The target was a transcription initiation protein from an unclassified Treponema: MKYLLIIGHDDNFGPSQSLISRIMDWNEEMSERKILLDSNPLKPWIEAKTIRVRNGKPEVLPGSFSDSTEKISAYALVSCKSESEAISIACAHPMAMEAVIEVRPIWEDIAAM

The starting design was a 67-residue minibinder: GLTRAEQLARSVAERAERRIERARSRRERRRIFDEFLDEYGRAADPNELFLAAQVFMARALRVARRR

Folding the sequences together gives this model.
């Protein structure tokens, strides 16, 4: 079962080399266990574009459509045997301790509804 | 227009990217990463290092999956 880990932080976030090394430890372990499928940092929210089309008229606005003070900064796609495992590995991720992670299940199969 | 510090950090990052593309093992990728942290971290502030390190980690993951 696949989950999207949506990783974010607020403006008070202050990363250290120790945090970075622990993220690499997590990435290496999750990759060895065949859990981590993909992961990328994202450019800051101010570089996002929000797009709506109404009555055939496109509107392209700068920034995110979310008002959250915790801005999305990275994602990780993971394959887990259960939601309990997905939550467990997210709790072990260093960004959960110093910032925030949302665990979002991916809809893979209509029959599993 | 890059400053001297920015030119050094860019050079370090470009070298690390070339090395990671050719790395053949997890141990070698980790060694390259640790060296990158030391070298880049001397020239960059913590937020710049954090972003660059994450790009490096994403590249390392992609290389590992190809091998």
């Amino acid at each position: 079962m696949k989950y999207l880990l949506i990783i974010g932080h607020d403006d008070n976030f202050g990363p250290s080399q120790s945090l970075i090394s622990r993220i690499m430890d997590w990435n290496e372990e999750m990759s060895e266990r065949k859990i981590l499928l993909d992961s990328n940092p994202l450019k800051p929210w101010i570089e996002a574009k929000t797009i709506r089309v109404r009555n055939g008229k496109p509107e392209v606005l700068p920034g995110s459509f979310s008002d959250s003070t915790e801005k999305i900064s990275a994602y990780a796609l993971v394959s887990c045997k259960s939601e309990s495992e997905a939550i467990s590995i997210a709790c072990a991720h260093p960004m959960a301790m110093e910032a925030v992670i949302e665990v979002r299940p991916i809809w893979e199969d209509i029959a599993a509804m | 227009g890059l400053t001297r510090a920015e030119q050094l950090a860019r050079s370090v990052a470009e070298r690390a990217e070339r090395r990671i593309e050719r790395a053949r093992s997890r141990r070698e990728r980790r060694r390259i990463f640790d060296e990158f942290l030391d070298e880049y971290g001397r020239a960059a502030d913590p937020n710049e290092l954090f972003l660059a390190a994450q790009v490096f980690m994403a590249r390392a993951l992609r290389v590992a999956r190809r091998r």

The site centred on a target helix bearing hydrophobic I20, I23 and M24, followed by acidic D25, E28 and E32. It was flanked by F13, P15 and M95, and by the stretch from L36 to P41. The binder engaged it with its second and third helices.

All structures were computed, as was every verdict on whether binding rose, fell or held; nothing was measured. Each variant carried mutations in the binder and was compared with the parent sequence, the best design up to that point.

## Variant 1

D38A+V55Q+R65Q altered binder D38, which had no lasting contact, V55, which grazed target P41, and R65, which bonded to the target's L37 backbone and D38 carboxylate. The mutations were predicted to leave binding about the same, and were not kept. Q65 retained the backbone hydrogen bond without the salt bridge, while binder R30 and L37 reached target S21 and Q17, respectively. The salt bridge therefore seemed dispensable or readily offset.

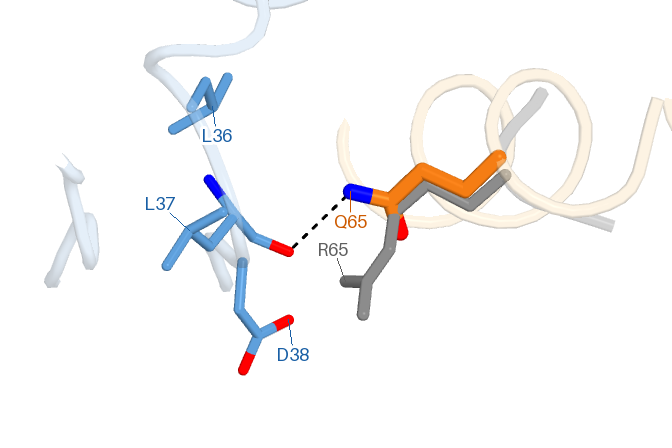
R65Q beside target L36, L37 and D38, with the old side chain gray, the new one orange and target residues blue. Here and below, any dashes link polar atoms that lie close in one sampled model; some don't hold up in repeat predictions, and the text doesn't count them.

## Variant 2

L51E+V55Q+M57I changed the unengaged L51, V55 near target P41, and M57, which rested against target I23 and M24. With these mutations, affinity was expected to fall sharply. I57 added target N27, but binder A58 and L61 lost target N40 and D38, respectively, despite gains elsewhere. The third helix may have shifted, though no single mutation could be blamed.

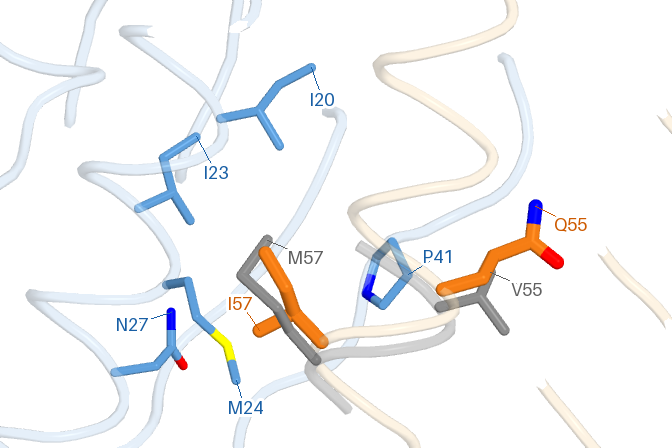
M57I and V55Q with target I20, I23, M24, N27 and P41.

## Variant 3

R22G+M57I replaced R22, which made no steady contact, and the methionine against target I23 and M24. Once the pair was introduced, the modelled interaction weakened greatly. I57 again reached target N27, and binder A58 again left target N40. Glycine might have destabilized the first helix, but the contacts alone did not explain so large a loss.

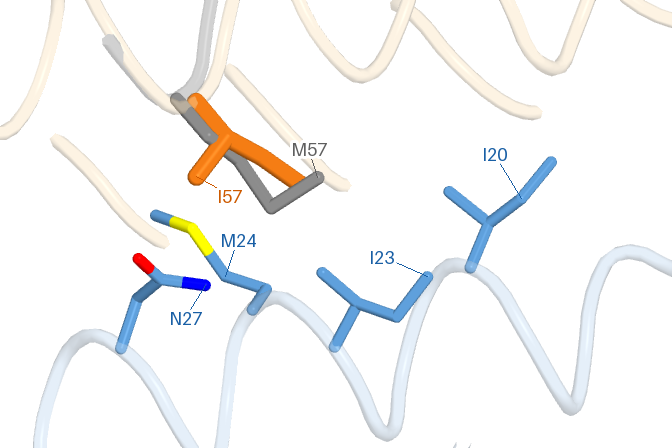
M57I among target I20, I23, M24 and N27.

## Variant 4

A53W+R65L enlarged the alanine facing target I20 and removed the arginine bonded to target L37 and D38. Predicted binding came out far weaker than for the parent sequence, and the binder could not be placed reliably. Tryptophan probably overfilled the space beside I20, while leucine could form neither of arginine's polar bonds.

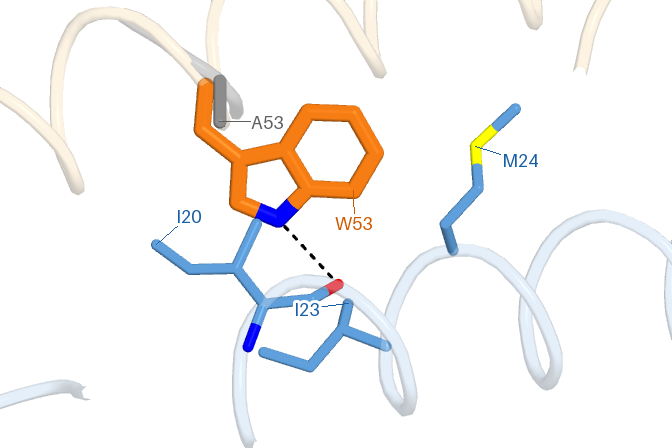
A53W with target I20, I23 and M24.

## Variant 5

A53L+M57W added bulk at two positions that together covered target I20, I23 and M24. Against the parent sequence, the variant was predicted to bind much more weakly. No dependable bound arrangement emerged. Two larger side chains one turn apart may have held the facing helices away from each other.

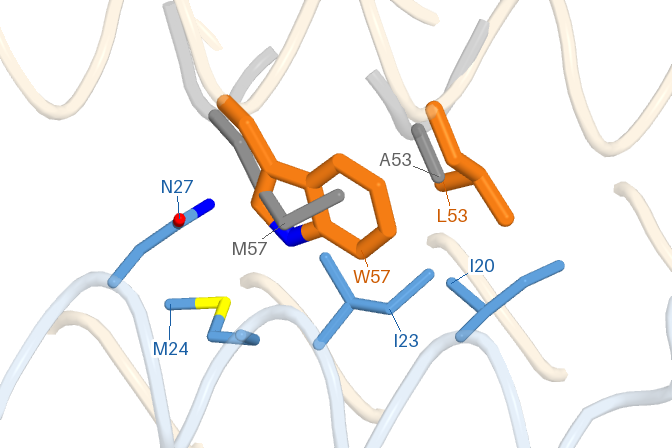
M57W and A53L opposite target I20, I23, M24 and N27.

## Variant 6

F33W+D38S+L61M changed F33, which lay on target I20 and M24, the binder's unengaged D38, and L61, which met target L36 and D38. The mutations made the binder a much poorer predicted partner. W33 and M61 kept those neighbours, and M61 added target S39. However, binder L37 moved from target I20 to Q17, and binder E6 lay near target E47. Disturbed packing and charge repulsion may both have contributed.

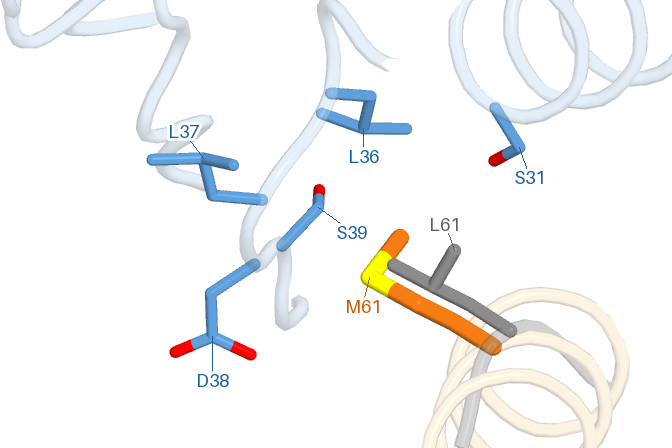
L61M beside target S31 and L36 through S39.

## Variant 7

P46V+A58T replaced a proline that brushed target P15 and an alanine set against target N40. Affinity was expected to drop steeply. V46 settled onto P15 and T58 hydrogen-bonded to the target's S39 backbone, but binder R30 and L61 lost packing against target E28 and D38, respectively. The local gains perhaps came at the expense of the wider fit.

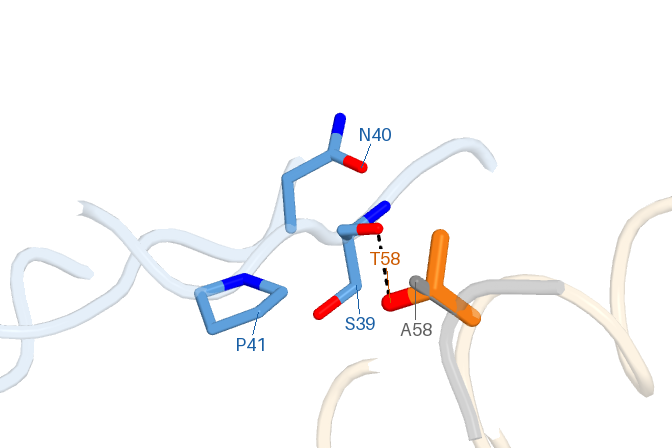
A58T with target S39, N40 and P41.

## Variant 8

P46L+F50Y+L61M altered P46 near target P15, L61 against target L36 and D38, and F50, which nestled among target F13, P15, I20 and M95. With these in place, the computed interaction weakened severely, leaving no trustworthy geometry. Tyrosine's hydroxyl may have been costly to bury in that nonpolar pocket, although its effect was not isolated.

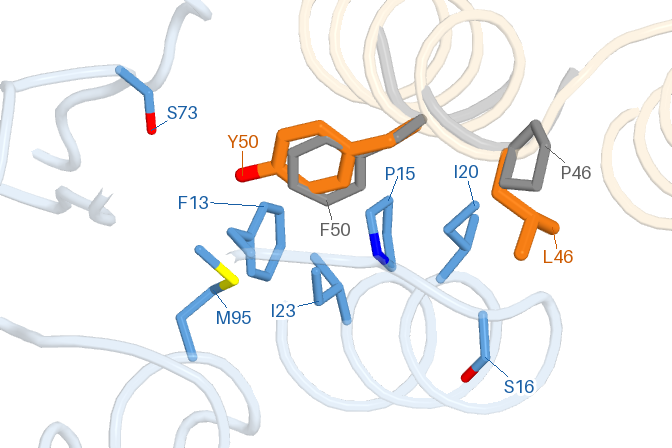
F50Y and P46L with target residues including F13, P15, I20 and M95.

## Variant 9

F33M+A58Q+R65W replaced the ring on target I20 and M24, the alanine at target N40, and the arginine at target L37 and D38. Modelled binding came out far below that of the parent sequence. The new contacts were uncertain, but losing a flat hydrophobic surface and crowding the target's strand were both plausible causes.

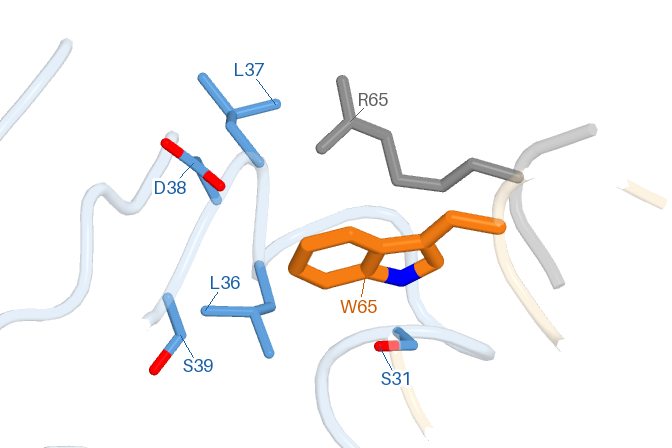
R65W near target S31 and L36 through S39.

## Variant 10

L51E+R67Q changed two residues without steady target contacts, one in the third helix and one at the binder's end. The variant was predicted to bind more tightly and became the parent sequence. E51 only grazed target P44, Q67 remained free, and binder R26 lost packing against target E32. These contacts did not explain the gain, which could not be assigned to either mutation alone.

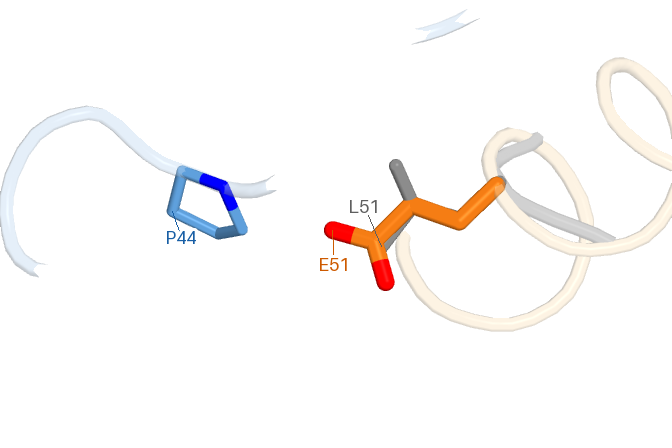
L51E beside target P44.

## Variant 11

F50H+A58T altered the phenylalanine among target F13, P15, I20 and M95, and the alanine against target N40. The pair made predicted binding much worse, and the binder's placement became uncertain. A smaller, polar ring probably suited the pocket poorly, though A58T had also appeared in an earlier large loss.

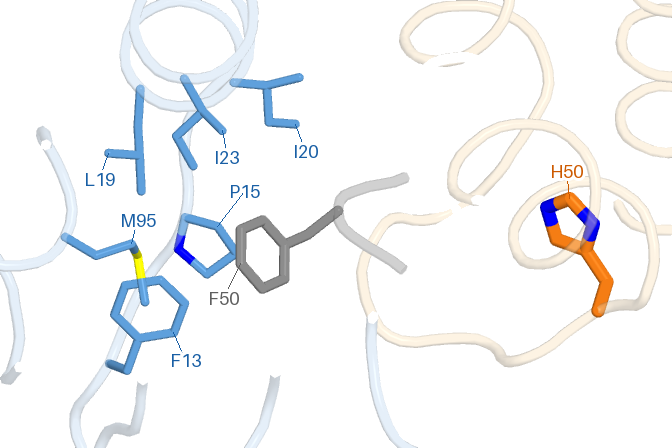
F50H, laid onto the earlier design's pose, with target F13, P15, L19, I20, I23 and M95.

## Variant 12

F33I+P46Q replaced the ring covering target I20 and M24 and the proline skirting target P15. A large decrease in affinity was predicted, with no reliable complex to inspect. Branched isoleucine may have failed to cover the same surface, and removing proline may have altered the start of the third helix.

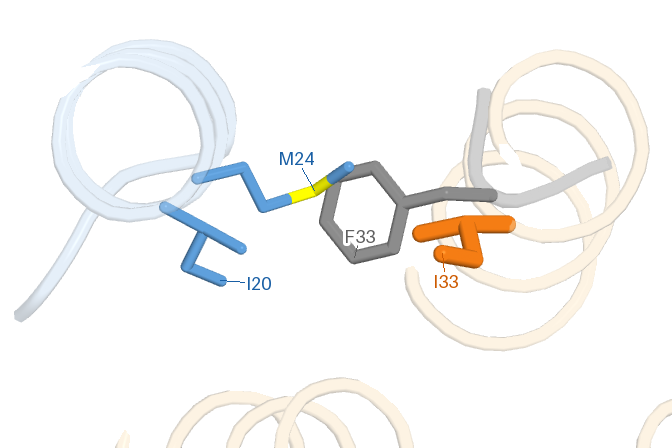
F33I opposite target I20 and M24.

## Variant 13

L49M+F50I+L61H changed L49 on target Q17 and I20, F50 in its nonpolar pocket, and L61 on target L36 and D38. Once they were introduced, the modelled interaction weakened drastically and its geometry was unresolved. Reshaping three hydrophobic contacts together probably cost the third helix its fit.

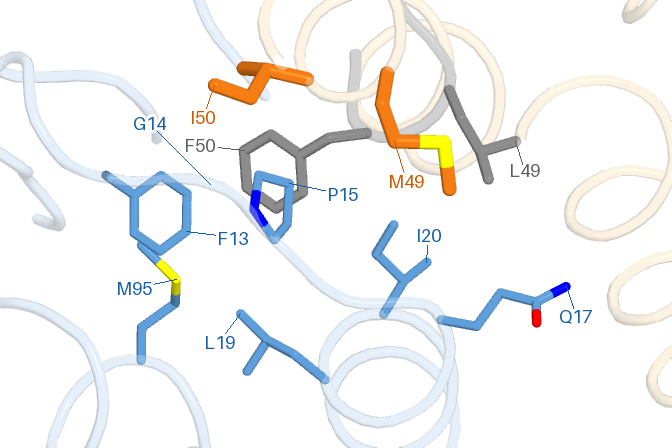
F50I and L49M with target residues including F13, P15, Q17, I20 and M95.

## Variant 14

G41S+N47M+R65Q altered G41, which scarcely met target Q17, N47, which lay on target P15, and R65, which in this parent rested on target L37 and bonded to its backbone. Predicted binding came out stronger, and all three mutations were carried forward. S41 hydrogen-bonded to Q17, M47 covered target F13 as well as P15, and Q65 kept the backbone bond. Binder R26 also regained its packing on target E32. The added hydrogen bond and broader nonpolar contact plausibly helped, although their shares were not separated.

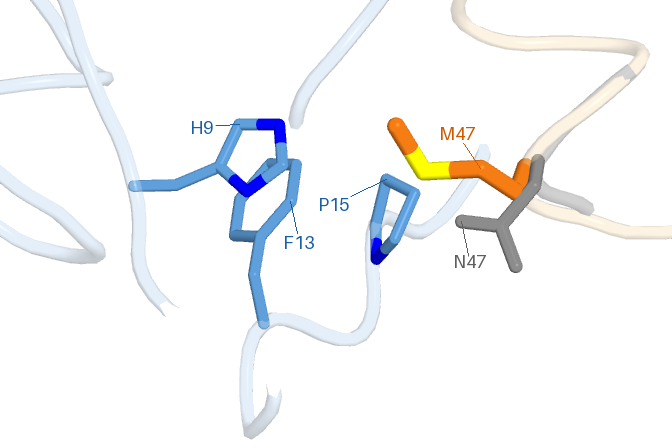
N47M with target H9, F13 and P15.

## Variant 15

A53S+V55Q+M57I changed A53 on target I20, V55 near target P41, and M57 on target I23 and M24. Variant and parent sequence were predicted to bind about equally, so the parent stayed. S53 still met I20, suggesting that a small side chain fitted there even with a hydroxyl. I57 added target N27 and binder A58 lost target N40, as before, so that exchange did not invariably carry a penalty.

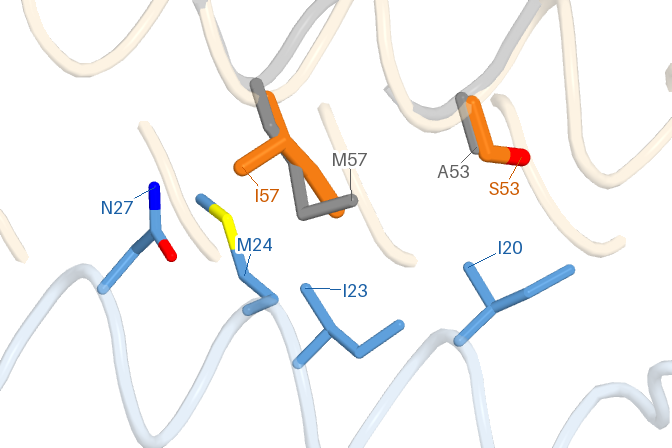
M57I and A53S facing target I20, I23, M24 and N27.

## Variant 16

L37M+M57I replaced the binder's leucine on target I20 and its methionine on target I23 and M24. The mutations made no appreciable difference to predicted binding and were not retained. M37 spanned target Q17 and I20, and I57 again reached target N27. The earlier losses involving M57I may thus have depended on its companion mutations or on the older parent sequence.

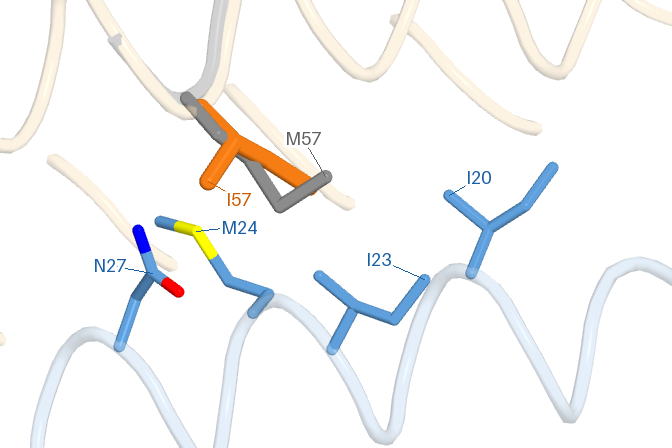
M57I beside target I20, I23, M24 and N27.

## Variant 17

L49Y+A60V+R62H changed L49 on target Q17 and I20, A60 at the edge of target M24, and R62, which hydrogen-bonded to target N40. Affinity was expected to decrease greatly. V60 pressed against M24 and H62 bonded to target D38 instead of N40, while Y49 lost I20 and binder S41 lost its bond to Q17. The bulky tyrosine may have disrupted that corner of the interface.

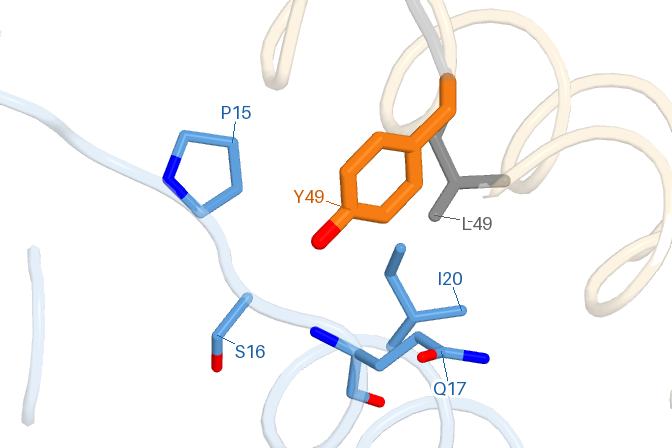
L49Y with target P15, S16, Q17 and I20.

## Variant 18

R26K+R30K+S41L replaced R26, paired with target E28 and E32, R30, paired with target D25 and E28 and lying on M24, and S41, bonded to target Q17. With these introduced, the computed interaction weakened sharply. The lysines kept the bridges to E32 and D25, and K30 bonded to target S21, but neither bridged to E28, which binder R29 took up. L41 could not hydrogen-bond to Q17. That loss, and the absence of arginine's broad guanidinium groups, probably outweighed the new contacts.

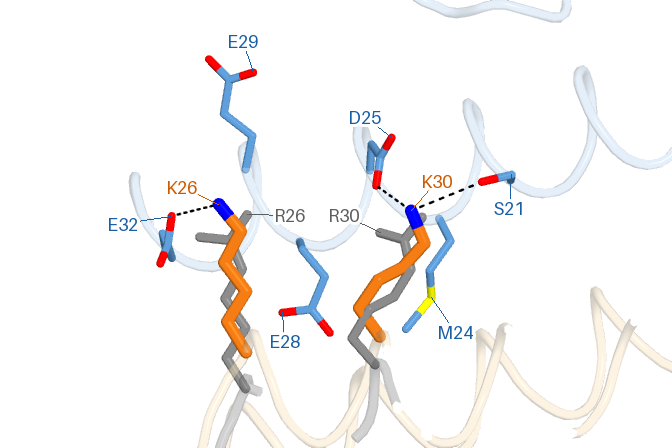
R30K and R26K with target S21, M24, D25, E28, E29 and E32.

## The resulting design

The best design, predicted to bind better than the start and with a confidently modelled interface, carried G41S+N47M+L51E+R65Q+R67Q: GLTRAEQLARSVAERAERRIERARSRRERRRIFDEFLDEYSRAADPMELFEAAQVFMARALRVAQRQ

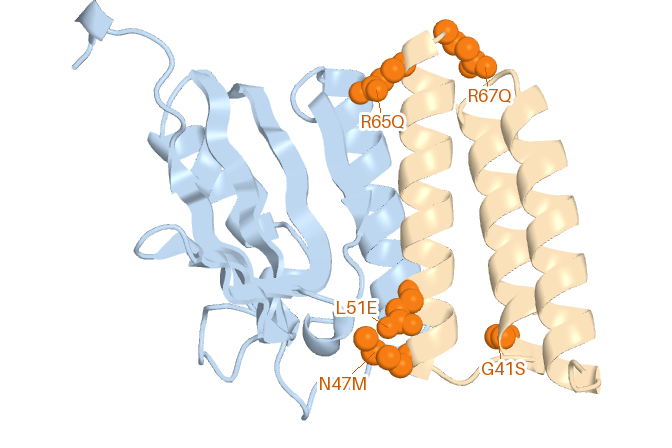
The whole final complex, with the target pale blue, the binder pale orange and side chains that differ from the start as orange spheres.

The predictions favored a closely fitted hydrophobic centre. Binder F33, L37, L49, A53 and M57 covered the target's I20, I23 and M24 face, F50 sat among target F13, P15, I20 and M95, and L61 rested on target L36 and D38. Methionine at 37, serine at 53 and isoleucine at 57 were tolerated in the final background.

Around that centre, they favored arginines at 26 and 30 against the acidic patch, a small hydrogen-bonding residue at 41 for target Q17, and methionine at 47 over target F13 and P15. Binder R62 and Q65 supplied hydrogen bonds to target N40 and the L37 backbone, with no charge needed at 65. Binder E51 and Q67 helped as a pair, for no evident structural reason.

The predictions disfavored every variant that replaced F33, P46, L49, F50 or L61, enlarged A58, or put a bulky residue at 53, as well as the one with lysines at 26 and 30 and leucine at 41. Because those mutations always came in combination, each warning remained an inference about the individual position.